Scientist: The starting design is a 74-residue minibinder against a PAAR domain-containing protein from Pseudomonadota.

Target: MFGPDNKAAIRLGDSTTHGGTVISATTRYVLHGIGVAKAGDMTHCPRCKGDYAILPTPHAATEEGITLAFEGTATACGATLIASFTR

Binder: SLEEEIESGEFPPNYDPEKVLQVIQEALERYEAKLAKNPGDPRLIRQIAAIKENIRDMKEVIRVLKELKARRQQ

This is the structural model for those sequences.
Amino acid sequence: MFGPDNKAAIRLGDSTTHGGTVISATTRYVLHGIGVAKAGDMTHCPRCKGDYAILPTPHAATEEGITLAFEGTATACGATLIASFTR
Amino acid sequence: SLEEEIESGEFPPNYDPEKVLQVIQEALERYEAKLAKNPGDPRLIRQIAAIKENIRDMKEVIRVLKELKARRQQ
């Protein structure tokens, strides 16, 4: 599953550039057995010592009005998401 | 099915489902502590329910992966 600029979808357990981890994935979409995350899902950031929401991105594909998370999407602490799913 | 979805792809080498499970279980503990300090907070209730569902789903993924690995080693 790929969004704008051919970026891969973000799933539960994916990493951030701060060494953080996606800790919730609340969409109904599943990619190779692992749930896909959306804006508003949470990450934990050990660098920033807290939990930070995935921010909506412009032009992102939606699930019933909800912006799915793709690689390069920012979190509230300023990290960016790194997809584990590849082509 | 879950087995078919898992068989159709490979986890990348840097994705460790058991490590991910540990991280989201630790998150549940933090969120439950937050709810105890703010009982009835509807956002925390929804977040905790989601994390619990993700824990259950990740445990099932781990179980299926172990079964598939065992079948392929026979």

How does it sit?

Colleague: The structures and binding effects here all come from computation, not measurement. The binder's first helix meets target H32, and the following loop lies over target I34 and S84. Helix 2 runs across target G13, T21 and I23 to H44 and D51, while helix 3 covers target L12 and S24.

Scientist: Does E5Q with P12E improve recognition of the target?

Colleague: No, predicted recognition worsens. Q5 trades packing on target H32 for a hydrogen bond to the backbone of target G33. E12 gives up proline's packing on target S84 and only grazes F85 and T86. This design can't separate the two effects.

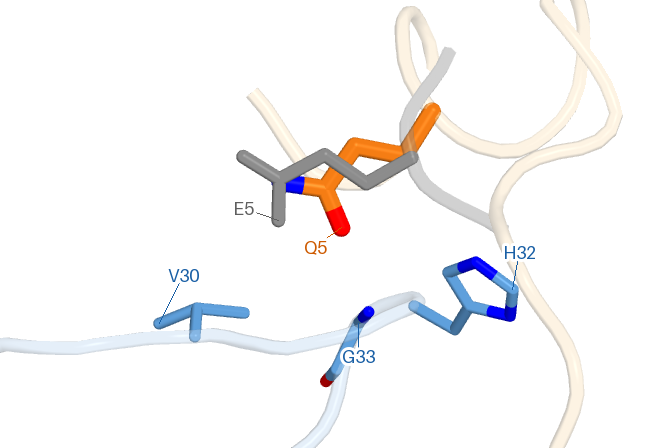
E5Q near target V30, H32 and G33, with the old side chain gray, the new one orange and target residues blue. The close-ups each come from a single predicted structure, whose polar contacts are dashed; a bond that most other predictions lack is treated as absent in the text.

Scientist: Do R30M and A50K make the binder stick better?

Colleague: No, predicted binding is far worse. K50 packs on target T26, and M30 still touches target H44, but arginine's hydrogen bond to H44 and salt bridge with target D51 are gone. I suspect those losses, though both mutations could contribute.

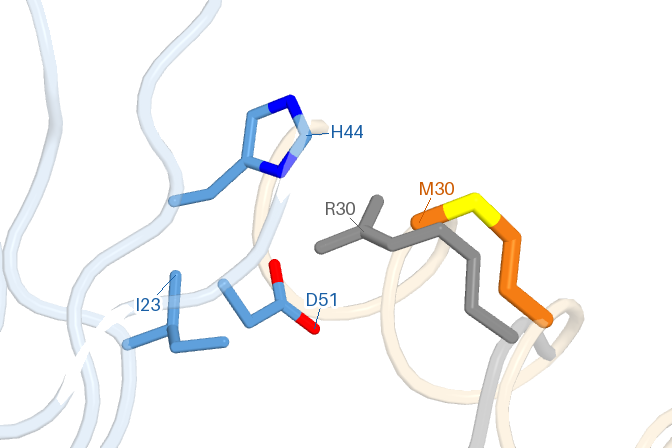
R30M beside target I23, H44 and D51.

Scientist: With P12E alone, would you call the binder stronger or weaker?

Colleague: Weaker, as modelled. E12 hardly reaches target S84, where proline packed, and binder A27 and Y31 lose their packing on target I23. Proline's rigidity may help position the loop in this design.

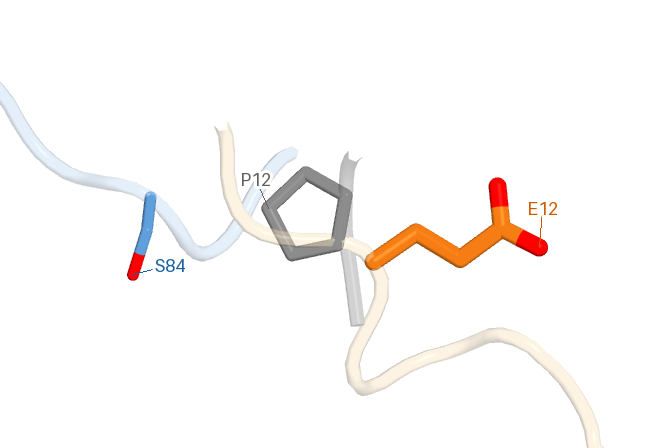
P12E beside target S84.

Scientist: True or false: Y15N with I51Q weakens the binder.

Colleague: True, it is predicted to be much weaker. Y15 hydrogen-bonded to the backbone of target L12 and packed on G13, I34 and S84. N15 finds hydrogen bonds to target S15 and the G13 backbone, but loses the packing, and the pose shifts. Binder position 51 stays marginal either way.

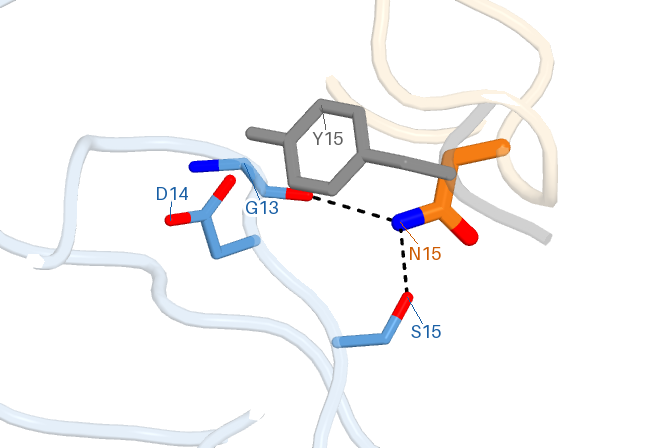
Y15N near target G13, D14 and S15, with the old binder laid onto the new pose.

Scientist: What happens if we go with E5S and G9L?

Colleague: Predicted binding is roughly unchanged. S5 keeps the packing on target H32, and L9 rests against it too, without evident benefit. The starting design remains the incumbent.

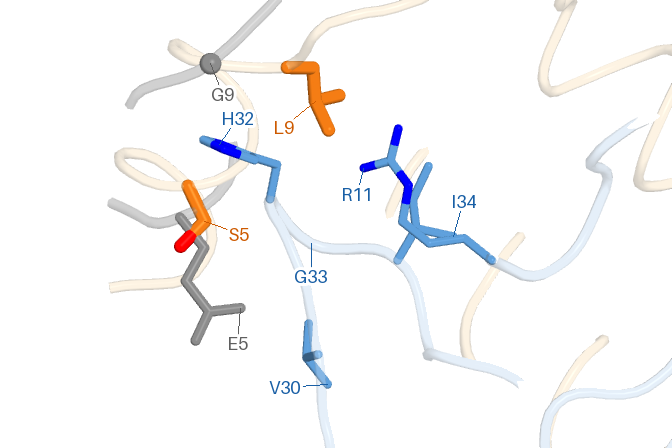
G9L and E5S near target R11, V30, H32, G33 and I34.

Scientist: Does Y15T improve recognition?

Colleague: No, computed recognition falls sharply. T15 just brushes target G13, losing the bond to L12 and the packing on I34 and S84. Threonine has a hydroxyl, but apparently lacks the reach and broad surface of tyrosine's ring.

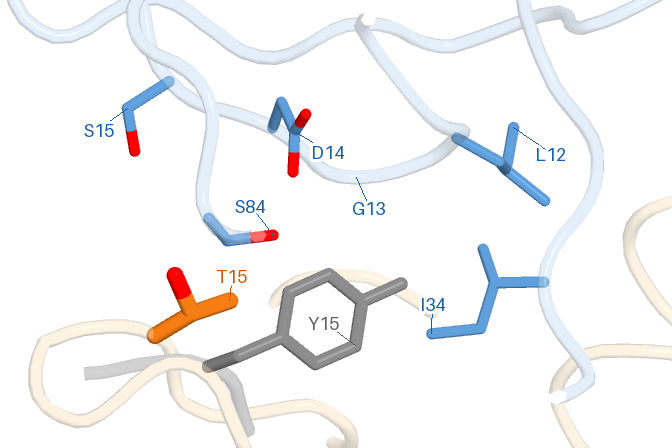
Y15T near target L12, G13, D14, S15, I34 and S84.

Scientist: In your view, does R30Y make it stick better?

Colleague: No, the prediction is far worse, and the binder has no reliable placement. Tyrosine can hydrogen-bond, but can't supply the positive charge that paired with target D51, a plausible cause.

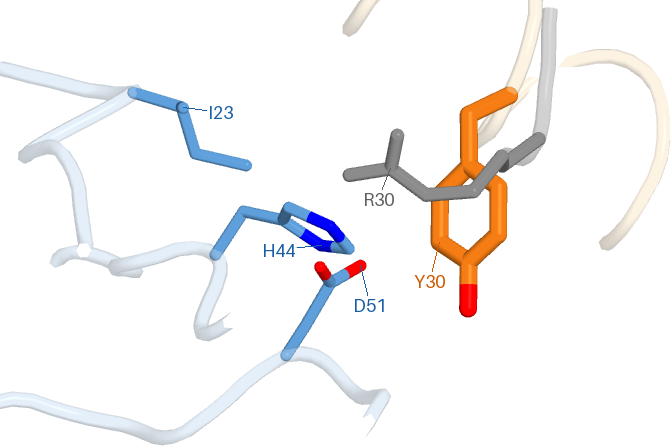
R30Y beside target I23, H44 and D51.

Scientist: Would R30L give a stronger or weaker binder?

Colleague: Much weaker, by prediction, again with no dependable pose. Leucine offers neither a hydrogen bond for target H44 nor a charge for D51. Methionine, tyrosine and leucine all lack that charge, which suggests that packing alone isn't enough here.

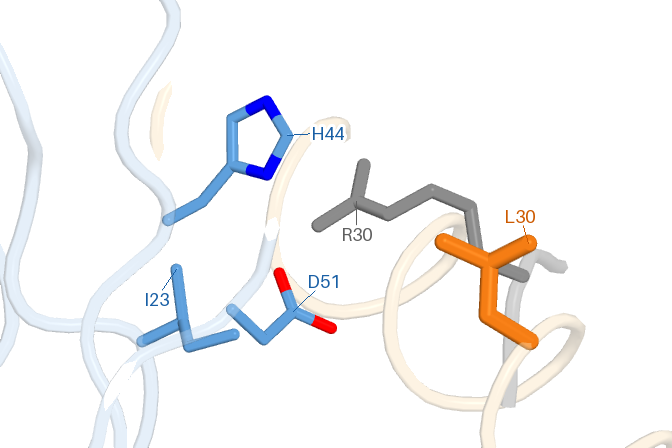
R30L beside target I23, H44 and D51.

Scientist: True or false: N54V makes it a weaker binder.

Colleague: True, expected binding drops steeply. N54 packed on target L12 and S24 and hydrogen-bonded to the backbone of A25. Valine keeps only the L12 contact, so the amide probably matters.

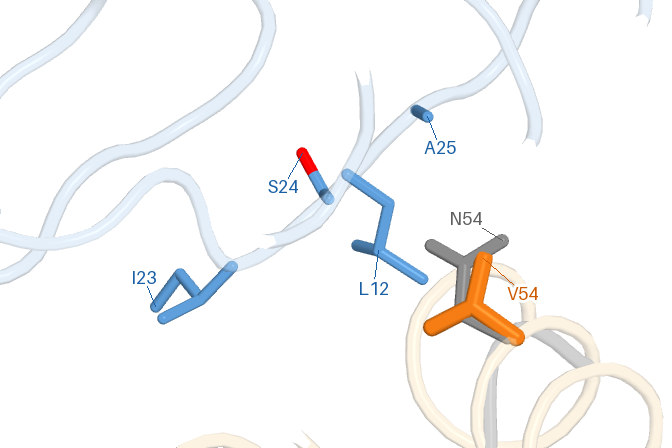
N54V near target L12, I23, S24 and A25.

Scientist: What happens to binding with A50N?

Colleague: Very little, in the prediction. Asparagine packs on target T26, which alanine scarcely reached, but that contact seems to add little. The incumbent stays.

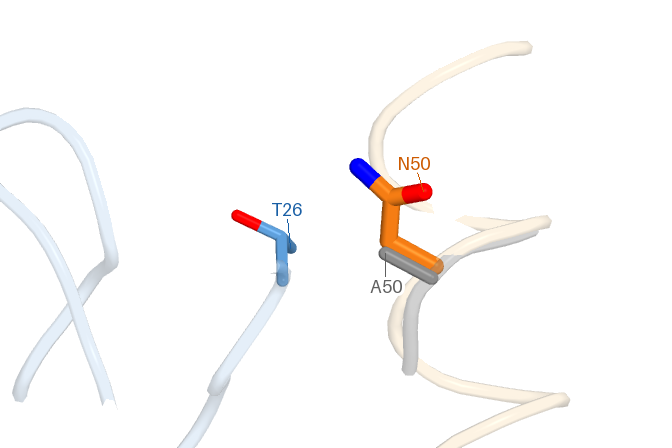
A50N beside target T26.

Scientist: Do R43Q and N54W improve recognition?

Colleague: No, modelled recognition is far worse, and no convincing pose emerges. R43 only skimmed target M42, whereas N54 fitted against the target's backbone. Tryptophan may be too bulky there, though its effect isn't isolated.

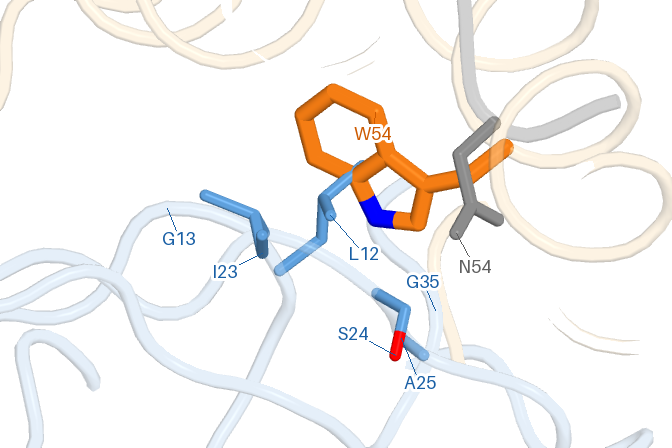
N54W near target L12, G13, I23, S24, A25 and G35, with the variant laid onto the earlier design's pose.

Scientist: Do E5Q and V61Y help it stick?

Colleague: Yes, predicted binding improves, and this design becomes the incumbent. Q5 keeps packing on target H32, and now also packs on G33 and hydrogen-bonds to its backbone. Y61 covers target G33 and I34, where valine hardly reached G33. Meanwhile binder F11 leaves target I34, and binder P12 leaves target S84. Better coverage of this target loop may explain the gain, but neither mutation can take sole credit.

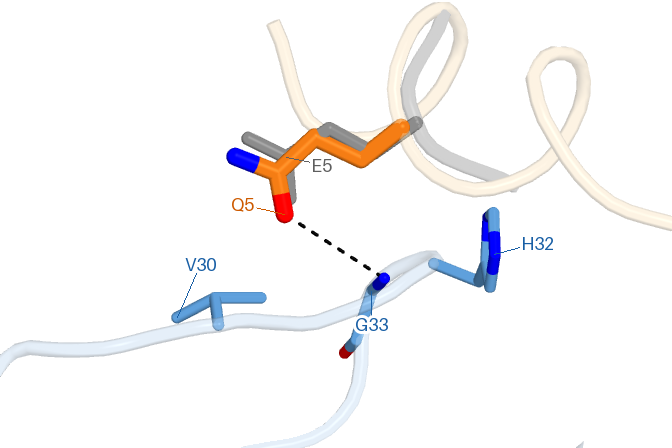
E5Q near target V30, H32 and G33.

Scientist: Adding Y15H and R30L to that incumbent, stronger or weaker?

Colleague: Far weaker, as computed. H15 keeps only the packing on target I34 and loses the bond to L12. L30 barely meets target H44 and has no salt bridge with D51. Both positions appear to remain sensitive.

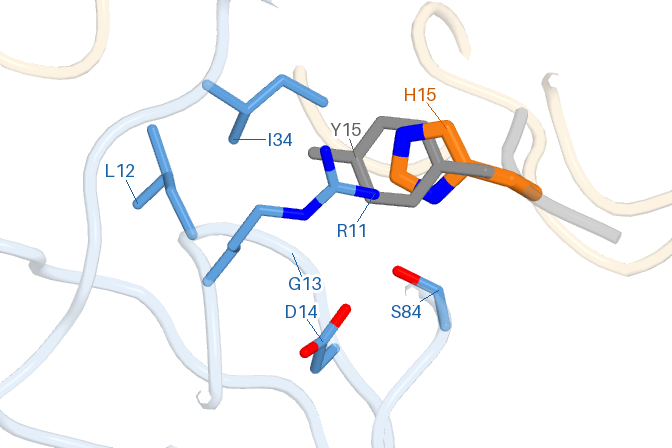
Y15H near target R11, L12, G13, D14, I34 and S84.

Scientist: True or false: Q5M with Y61W weakens binding.

Colleague: True, it is predicted to weaken. W61 retains the packing on target G33 and I34 and hydrogen-bonds to the backbone of H32. But M5 loses glutamine's bond to G33, and binder S8 and G9 lose theirs to H32. Helix 1 seems to loosen, and either mutation could be responsible.

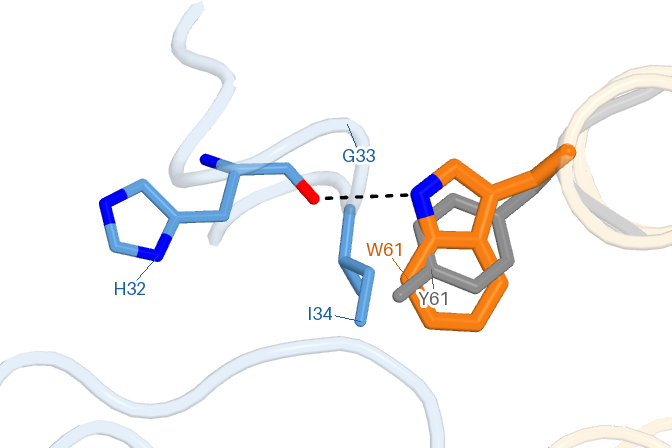
Y61W beside target H32, G33 and I34.

Scientist: What happens if we go with A27M?

Colleague: Predicted binding gets much weaker. M27 still packs on target I23, but its binder neighbours lose packing: V23 on target T21, R30 on H44 and Y31 on I23. The longer side chain probably props helix 2 away from the surface.

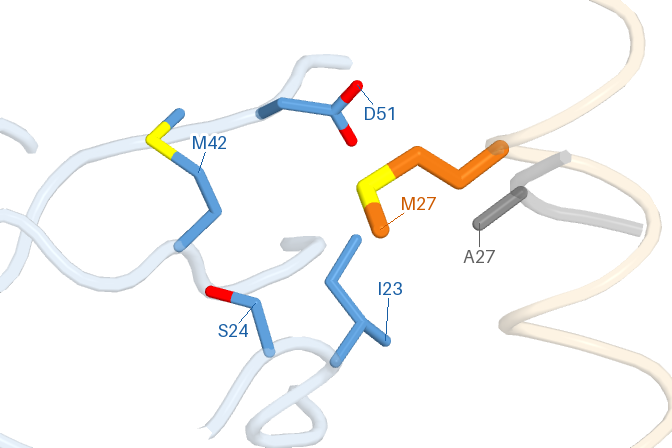
A27M near target I23, S24, M42 and D51.

Scientist: Does V20E improve recognition?

Colleague: No, the prediction is far worse, with no trustworthy pose. V20 packed on target G13, and pressing a carboxylate against glycine likely costs hydration without offering a charged partner.

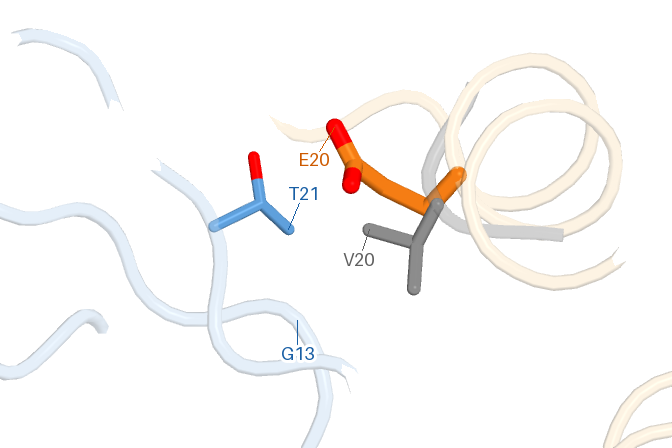
V20E near target G13 and T21, with the variant laid onto the earlier design's pose.

Scientist: Does P12E make the present incumbent stick better?

Colleague: Yes, predicted binding improves, and the mutation is kept. Here proline had no steady target contact, and E12 packs on target H32. The backbones of binder Q5 and E10 now hydrogen-bond to H32, replacing the bonds from S8 and G9, and the backbone of F11 bonds to target R11, although Y15 leaves target I34. The same mutation hurt the starting design. Perhaps, with proline already off target S84, the loop can rearrange at little cost.

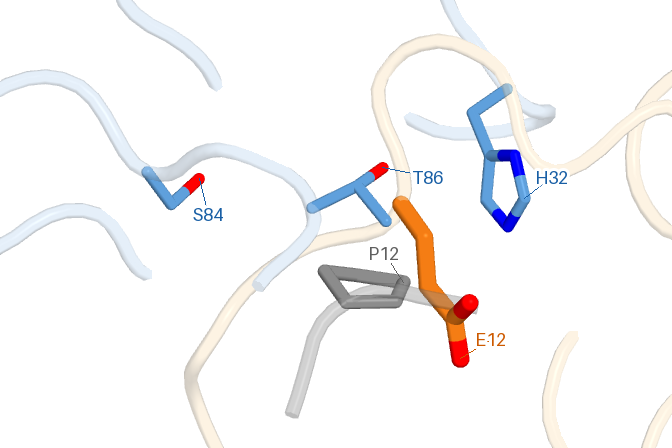
P12E near target H32, S84 and T86.

Scientist: Which design is best overall?

Colleague: The one carrying E5Q, P12E and V61Y. It is predicted to bind far better than the start, with a confidently modelled interface in which Y61 also hydrogen-bonds to target H32.

Final binder: SLEEQIESGEFEPNYDPEKVLQVIQEALERYEAKLAKNPGDPRLIRQIAAIKENIRDMKEYIRVLKELKARRQQ

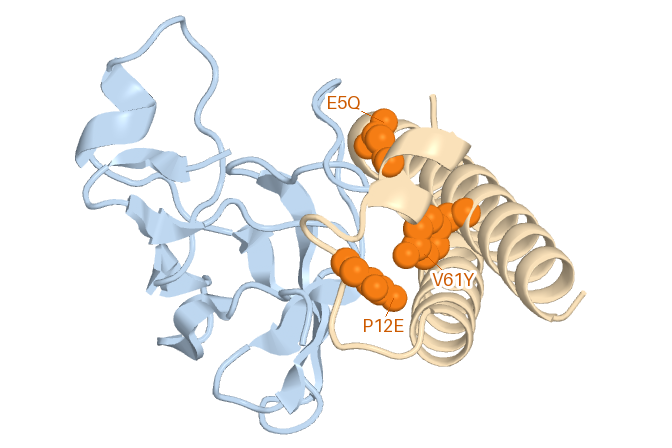
The final complex, with the target pale blue, the binder pale orange and side chains that differ from the start as orange spheres.

Scientist: So what does this target want from a binder?

Colleague: The predictions favor keeping Y15 for its ring packing and bond to the target's L12 backbone, R30 for target H44 and D51, and N54 for the target's A25 backbone. They favor a compact nonpolar V20 against target G13 and a small A27 against I23. Binder Y31 and M58 also contact the target, though neither is tested.

Around target H32 to I34, they favor a glutamine amide at binder position 5 together with a tyrosine ring at 61, and glutamate at 12 only once both are present. Extra packing from binder positions 9 or 50 shows no clear benefit. They argue against a smaller side chain at 15, a charge at 20, bulk at 27, a neutral residue at 30 and losing the amide at 54.